Researcher: The target is hydroxyacylglutathione hydrolase GloC from Clostridiaceae: MKMSVIQAGAYMTNCYMIIDENTNESIVIDPGDAPDALLKAFKATKTKLSFILLTHGHADHTAAVSEFKKEFGVDVYMNEDDSKLINSGEYMFGTTSENATKCVSDGDELQFGDIKIKCIKTPGHTPGGMCYLIGNCLFSGDTLFNSSIGRTDFPGGNFQTLIDAIKNKLMKLDENIVVYPGHGEKTTIGYEKTHNPFI

The starting nanobody, numbered sequentially, is: EVQLVESGGGLVQAGGSLRLSCAASGFTVSTFPMGWYRQAPGKQRVVVASIDSRGRTLYPDSVKGRFTISRDNAKNTVYLQMNSLKPEDTAVYYCAKDSLSRPGDDHWGQGTQVTVSS

This is the structural model for those sequences.
Amino acid sequence: MKMSVIQAGAYMTNCYMIIDENTNESIVIDPGDAPDALLKAFKATKTKLSFILLTHGHADHTAAVSEFKKEFGVDVYMNEDDSKLINSGEYMFGTTSENATKCVSDGDELQFGDIKIKCIKTPGHTPGGMCYLIGNCLFSGDTLFNSSIGRTDFPGGNFQTLIDAIKNKLMKLDENIVVYPGHGEKTTIGYEKTHNPFI
Amino acid sequence: EVQLVESGGGLVQAGGSLRLSCAASGFTVSTFPMGWYRQAPGKQRVVVASIDSRGRTLYPDSVKGRFTISRDNAKNTVYLQMNSLKPEDTAVYYCAKDSLSRPGDDHWGQGTQVTVSS
């Protein structure tokens, strides 16, 4: 498995490109802005895009989705609760052209090439926040950050819901799992378990 | 360096209007969620208007229909039009560059006093 991260847009959103080196198949997680730059970077991988994953429906994680759909014609996955908020035009959410074409739920498993993805629903930053566990890598979106957590004061957010999701689902994972957040630097489950000031 | 400078506060009679301005530097106001907050003496700072990067707005019921947030991207400035002012609107008003992701990462101006007399 090969991974690249490209920071996109004014919010420096981490867009992740994950490649199965055995099959030359790939996915993109949170193409959040700068569609021309992200498309150029993706095309340089010379891989077959299988689908797009969205950790949540905020616009800074979705803004380049429509360009990727147009270019590659692949499905886009997100949790239904955030997909509904996009359709309703909720504050901070993406537009309809950036929306998922298919939905994932807690406990679902996806696959591209020979690589399996475990879907973990972690509501609280948004109602449909998702983390994606791929091998030893957890793509946490805006649920868990290095020494921080997602804010919960926008519409659809809830602090206690987010804390419960982190403690009950993420802090139970192997401490060596590397966390790749939607913004900022990577961390580990073990580090956040003992040092995160919010949990 | 992010800077936010509020202006336009003052003393106004109940039923009157004020327009607050927030001149921003160090970032582009159209790319971030921007907010107006207020803090009355002894109370918590609360949001009274928000505008996201796509121009969608959010207002609490206490000011909905009376307050309007807007921005002028050419001037890099955010406005709060306050109409039908009430004594309960008396507070220090703050402009903020809201963080999208983390609590406590917001940037604030120094505030401007609005006083509504009966």

Modeller: The structures and binding effects described here may be plausible, but all are computed, not measured.

Researcher: What does R54L+R56L do to the binder?

Modeller: In CDR2, R54 only grazes the target, while R56 hydrogen-bonds to the backbone of target G89, E90 and F93. The pair is computed to be strongly unfavorable, so the start remains the working design. No reliable pose emerges, perhaps because leucine's side chain cannot donate those bonds.

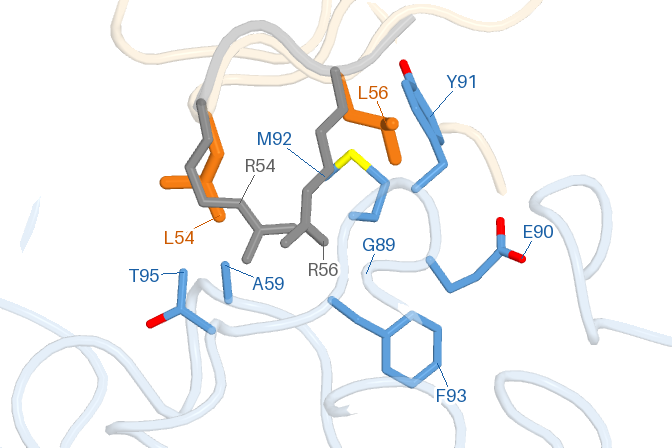
R54L+R56L overlaid on the earlier pose near target G89, E90 and F93, with old side chains gray, new ones orange and target residues blue. Dashes in these pictures mark polar contacts in a single prediction; the text counts only contacts that most of the models share.

Researcher: And P33F+S101E?

Modeller: P33 in CDR1 rests against target Y11 and M92. S101 in CDR3 touches target F145 and H183 and pairs backbones with R151. This variant is less likely to bind, by the model. Its placement is uncertain; either larger side chain might crowd its site.

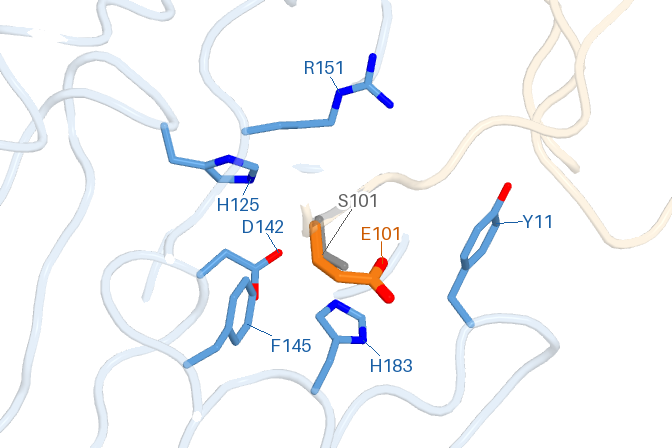
S101E near target F145, R151 and H183.

Researcher: What about P33L+S101G, at those same contacts?

Modeller: It scores below the working design, again without a dependable pose. Glycine adds no bulk, so crowding at 101 cannot explain both steps.

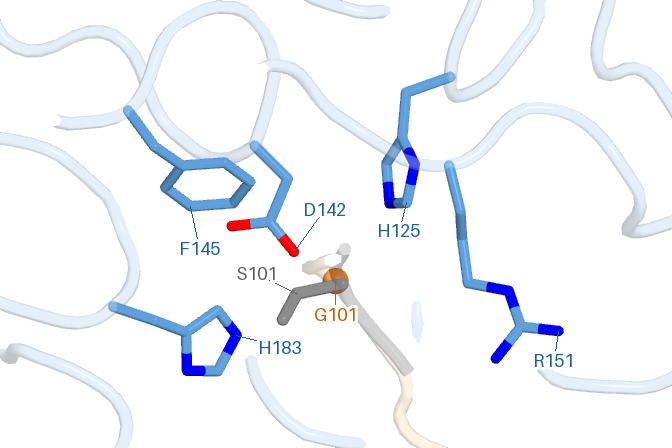
S101G beside target F145, R151 and H183.

Researcher: How does D98L+S99E fare in CDR3?

Modeller: D98 brushes target R151, and the backbone of S99 hydrogen-bonds to it. The variant is predicted to bind more tightly and becomes the working design. L98 packs against target F154, E99 keeps the backbone bond, and binder S50 and R102 gain hydrogen bonds to target Y91 and H183, respectively. Nonpolar packing may contribute, though neither edit is isolated.

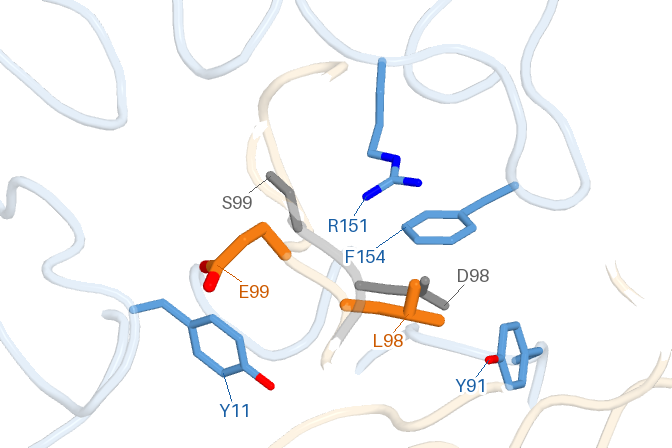
D98L+S99E with target R151 and F154.

Researcher: What happens with S101K+P103Y?

Modeller: S101 sits against target F145 and H183, and P103 against R151 and F198. These edits are expected to hurt badly. K101 retains serine's contacts, Y103 trades target F198 for D153, and binder R102 loses its bond to target H183. Losing proline's rigidity or accommodating lysine could disturb the loop.

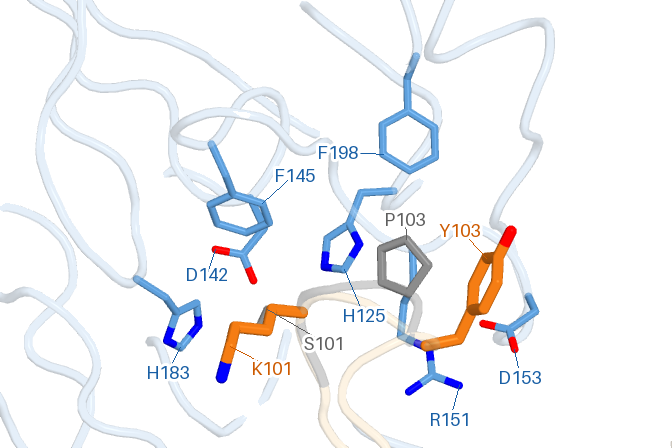
S101K+P103Y among target F145, R151, D153 and F198.

Researcher: And T31I+L98D?

Modeller: The backbone of T31 in CDR1 bonds to target Y11, while L98 touches target F154. The combination is computed to be unfavorable. I31 keeps its bond, but the F154 packing and binder S50's hydrogen bond disappear. That fits a preference for leucine over aspartate at 98, although I31 may share the blame.

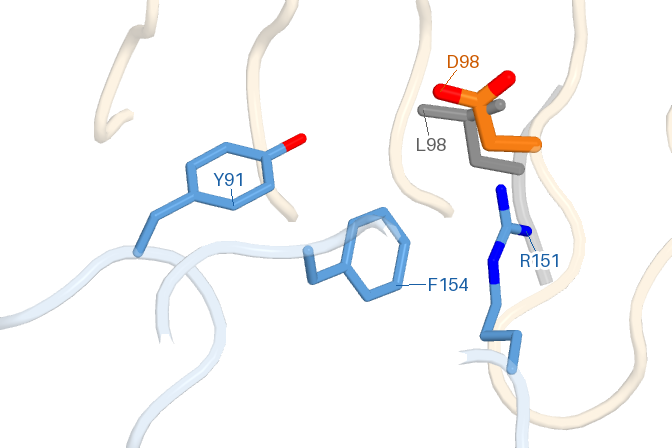
L98D near target R151 and F154.

Researcher: What does R56N do alone?

Modeller: R56 lies along target G89 and Y91, bonding to the backbone of E90 and F93. The variant is predicted to bind much more weakly. N56 hardly reaches that loop, and binder R54 exchanges its salt bridge with target E98 for a bond to F93. Polarity alone seems insufficient without arginine's reach.

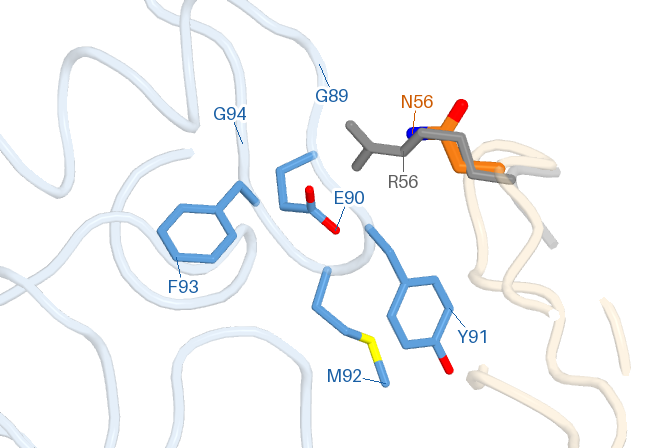
R56N beside target G89, E90, Y91 and F93.

Researcher: How about S50D+R102Y?

Modeller: S50 in CDR2 hydrogen-bonds to target Y91; R102 in CDR3 touches target F145 and bonds to the H183 backbone. This step scores below the working design. D50 merely touches Y91, and Y102 lies against target F159 and F198. The new packing apparently fails to replace the lost hydrogen bonds.

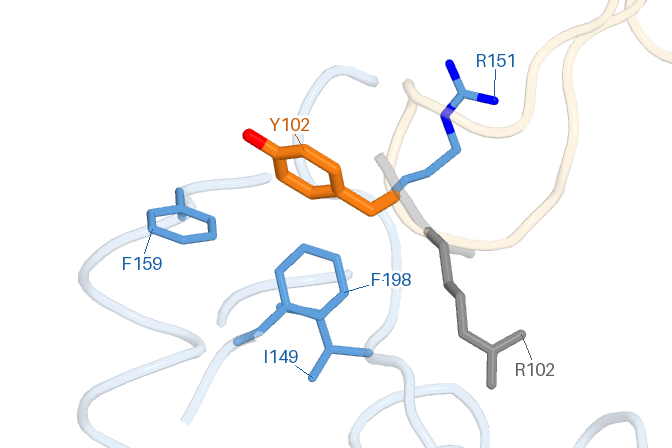
R102Y near target F159 and F198, with the old binder overlaid on the new pose.

Researcher: And P33A?

Modeller: P33 contacts target Y11 and M92. Alanine is expected to help, and it joins the working design. It keeps the M92 contact, and the backbones of A33 and L98 now bond to Y11. Binder L100 takes over target F154 from L98. Unlike proline, alanine has a backbone NH, and its small size probably matters too, given the earlier leucine and phenylalanine variants.

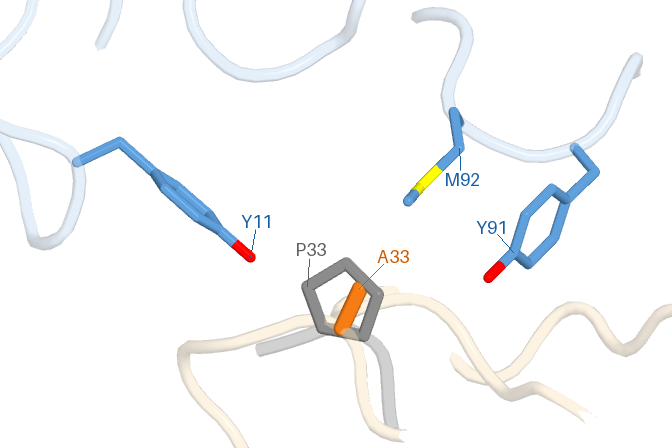
P33A with target Y11 and M92.

Researcher: What comes of D52V+L98W?

Modeller: D52 in CDR2 nestles against target Y91 and M92, bonding to the M92 backbone; L98 has its backbone bond to target Y11. By the model, this variant is far less likely to bind. No trustworthy pose shows why, but valine's side chain cannot hydrogen-bond and tryptophan may be too large.

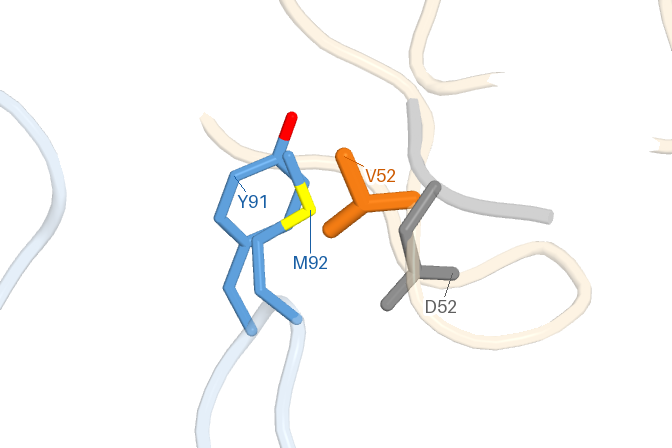
D52V overlaid on the earlier pose beside target Y91 and M92.

Researcher: What about S101P alone?

Modeller: S101 still meets target F145, H183 and the R151 backbone. Proline is computed to be unfavorable. Those contacts persist, but neighboring R102 loses its bond to target H183, suggesting that the ring constrains the loop awkwardly.

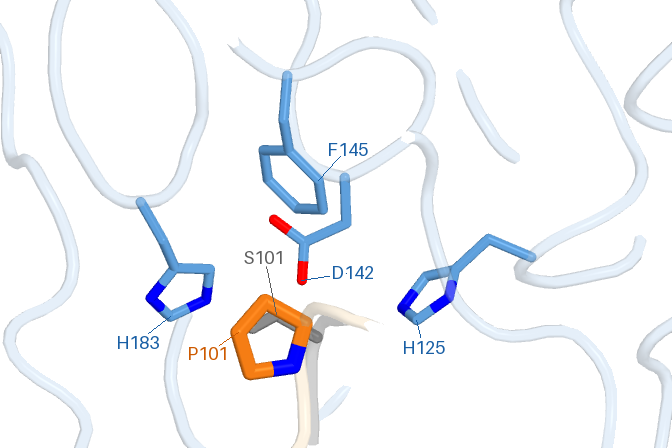
S101P near target F145 and H183.

Researcher: How does S53M+L58H fare in CDR2?

Modeller: S53 has no consistent contact, and L58 leans on target Y91 and P155. The pair scores above the working design, so both edits are carried forward. M53 reaches target Y11, while binder H58 keeps leucine's partners. Flexible methionine against an aromatic ring is a plausible gain, but histidine may also contribute.

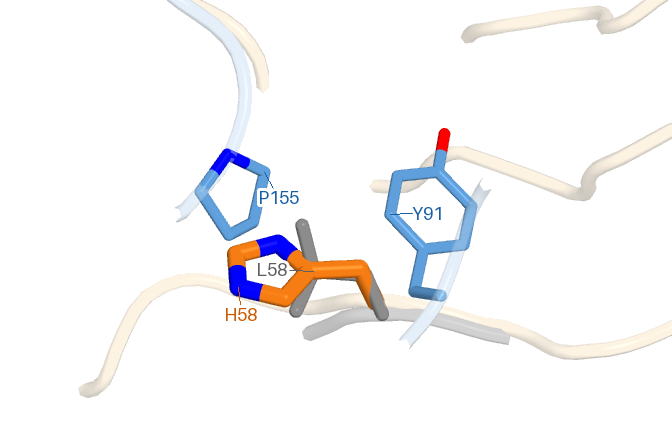
L58H with target Y91 and P155.

Researcher: And A33G+R54P?

Modeller: A33 bonds to target Y11 and touches M92; R54 forms a salt bridge with target E98. Binding is predicted to be much weaker. G33 keeps the backbone bond but loses M92, and P54 makes no lasting contact. The missing methyl, the lost charge pair or proline's constraint on CDR2 could each matter.

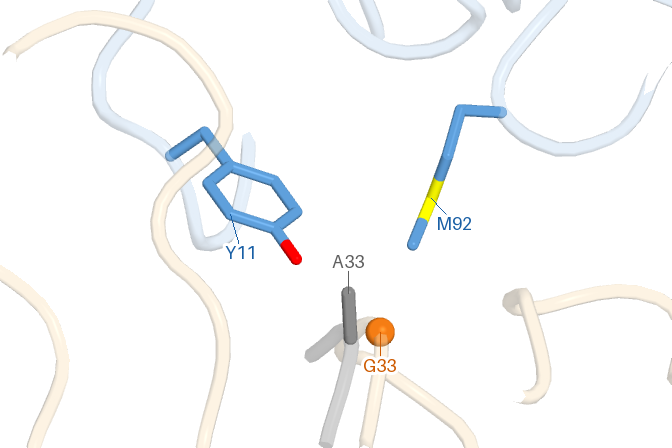
A33G beside target Y11 and M92.

Researcher: What does D52N+L100I do?

Modeller: D52 bonds to the target's M92 backbone, and L100 in CDR3 sits among target Y11, D60, M92 and F154. This step is expected to hurt greatly. N52 leaves M92 and bonds to the Y91 backbone, while I100 keeps the same partners. The shifted bond or isoleucine's different branching may spoil a close fit.

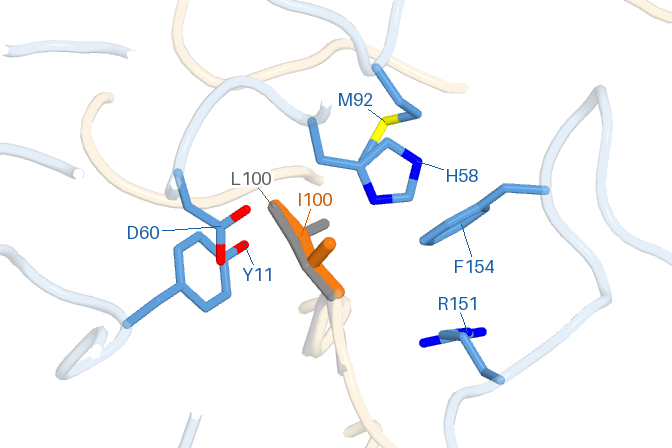
L100I among target Y11, D60, M92 and F154.

Researcher: How about R54T+S101Q?

Modeller: R54 pairs with target E98, and S101 adjoins target F145, H183 and R151. The variant is predicted to bind more weakly. Q101 preserves serine's contacts, whereas T54 has no stable partner. The lost salt bridge is the visible suspect, though glutamine's bulk may count.

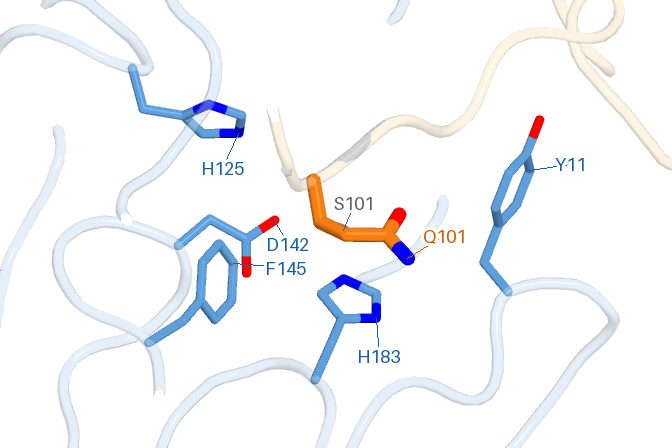
S101Q near target F145 and H183.

Researcher: And A33F+E99S?

Modeller: A33 touches target M92, and the backbones of A33 and E99 bond to target Y11 and R151, respectively. Together the edits are computed to be unfavorable. Both bonds survive and F33 adds packing against target Y11 and A59, but binder S50 and D52 lose their hydrogen bonds. The ring may displace CDR2.

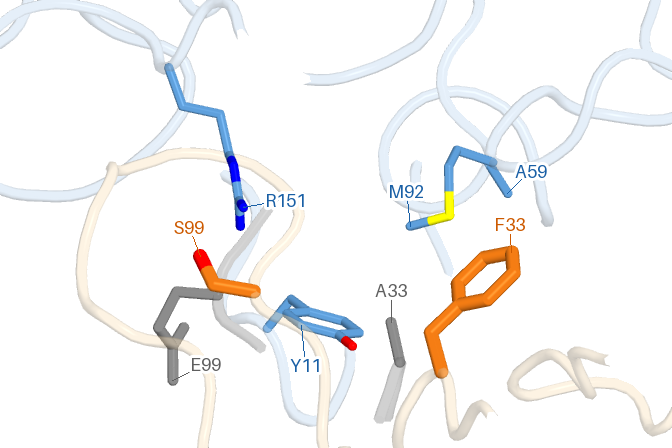
A33F+E99S with target Y11, A59, M92 and R151.

Researcher: What happens with M53F+H58W?

Modeller: Binder M53 touches target Y11, and binder H58 touches target Y91 and P155. The pair scores below the working design. F53 adds target A59 and D60, and W58 keeps histidine's partners, so the contacts do not explain the drop.

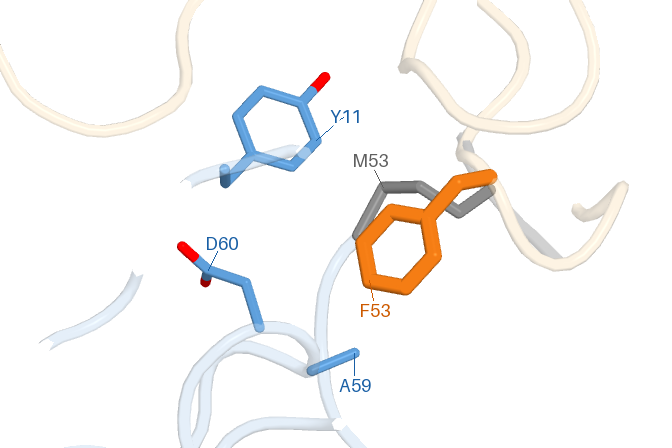
M53F beside target Y11, A59 and D60.

Researcher: Which design is best overall?

Modeller: The one carrying P33A+S53M+L58H+D98L+S99E, which has a confidently modelled interface and is predicted to bind much more tightly than the start: EVQLVESGGGLVQAGGSLRLSCAASGFTVSTFAMGWYRQAPGKQRVVVASIDMRGRTHYPDSVKGRFTISRDNAKNTVYLQMNSLKPEDTAVYYCAKLELSRPGDDHWGQGTQVTVSS

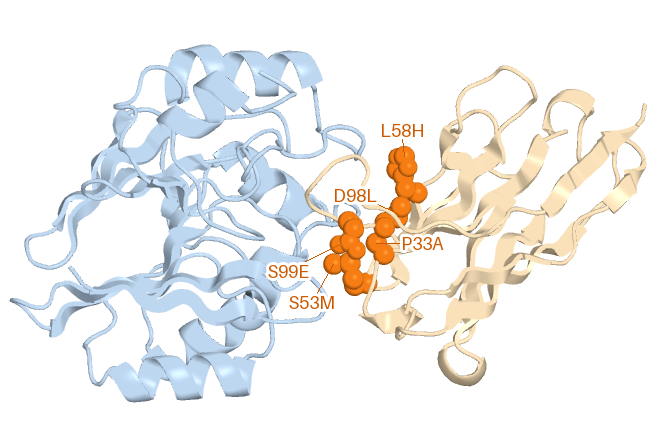
The final complex, with the target pale blue, the binder pale orange and side chains that differ from the start as orange spheres.

Researcher: What does this target want from a binder?

Modeller: Around target Y11 and M92, the predictions favor alanine at binder position 33, offering a backbone NH and a small methyl group. Methionine at 53 and histidine at 58 are favored as a pair. Along the target loop from E90 to F93, they favor hydrogen bonds from binder S50, D52 and the long R56, with R54 pairing with the target's helical E98.

In CDR3, the predictions favor L98 together with E99, leucine at 100 between target Y11 and F154, and serine at 101. Binder R102 bonds to target H183, while P103, D106 and the backbones of 99 and 101 engage target R151. They argue against shortening the CDR2 arginines, placing proline at 101, or adding large aromatics at the positions tried, though most of that evidence comes from paired edits. Extra packing is not expected to help when it costs these hydrogen bonds.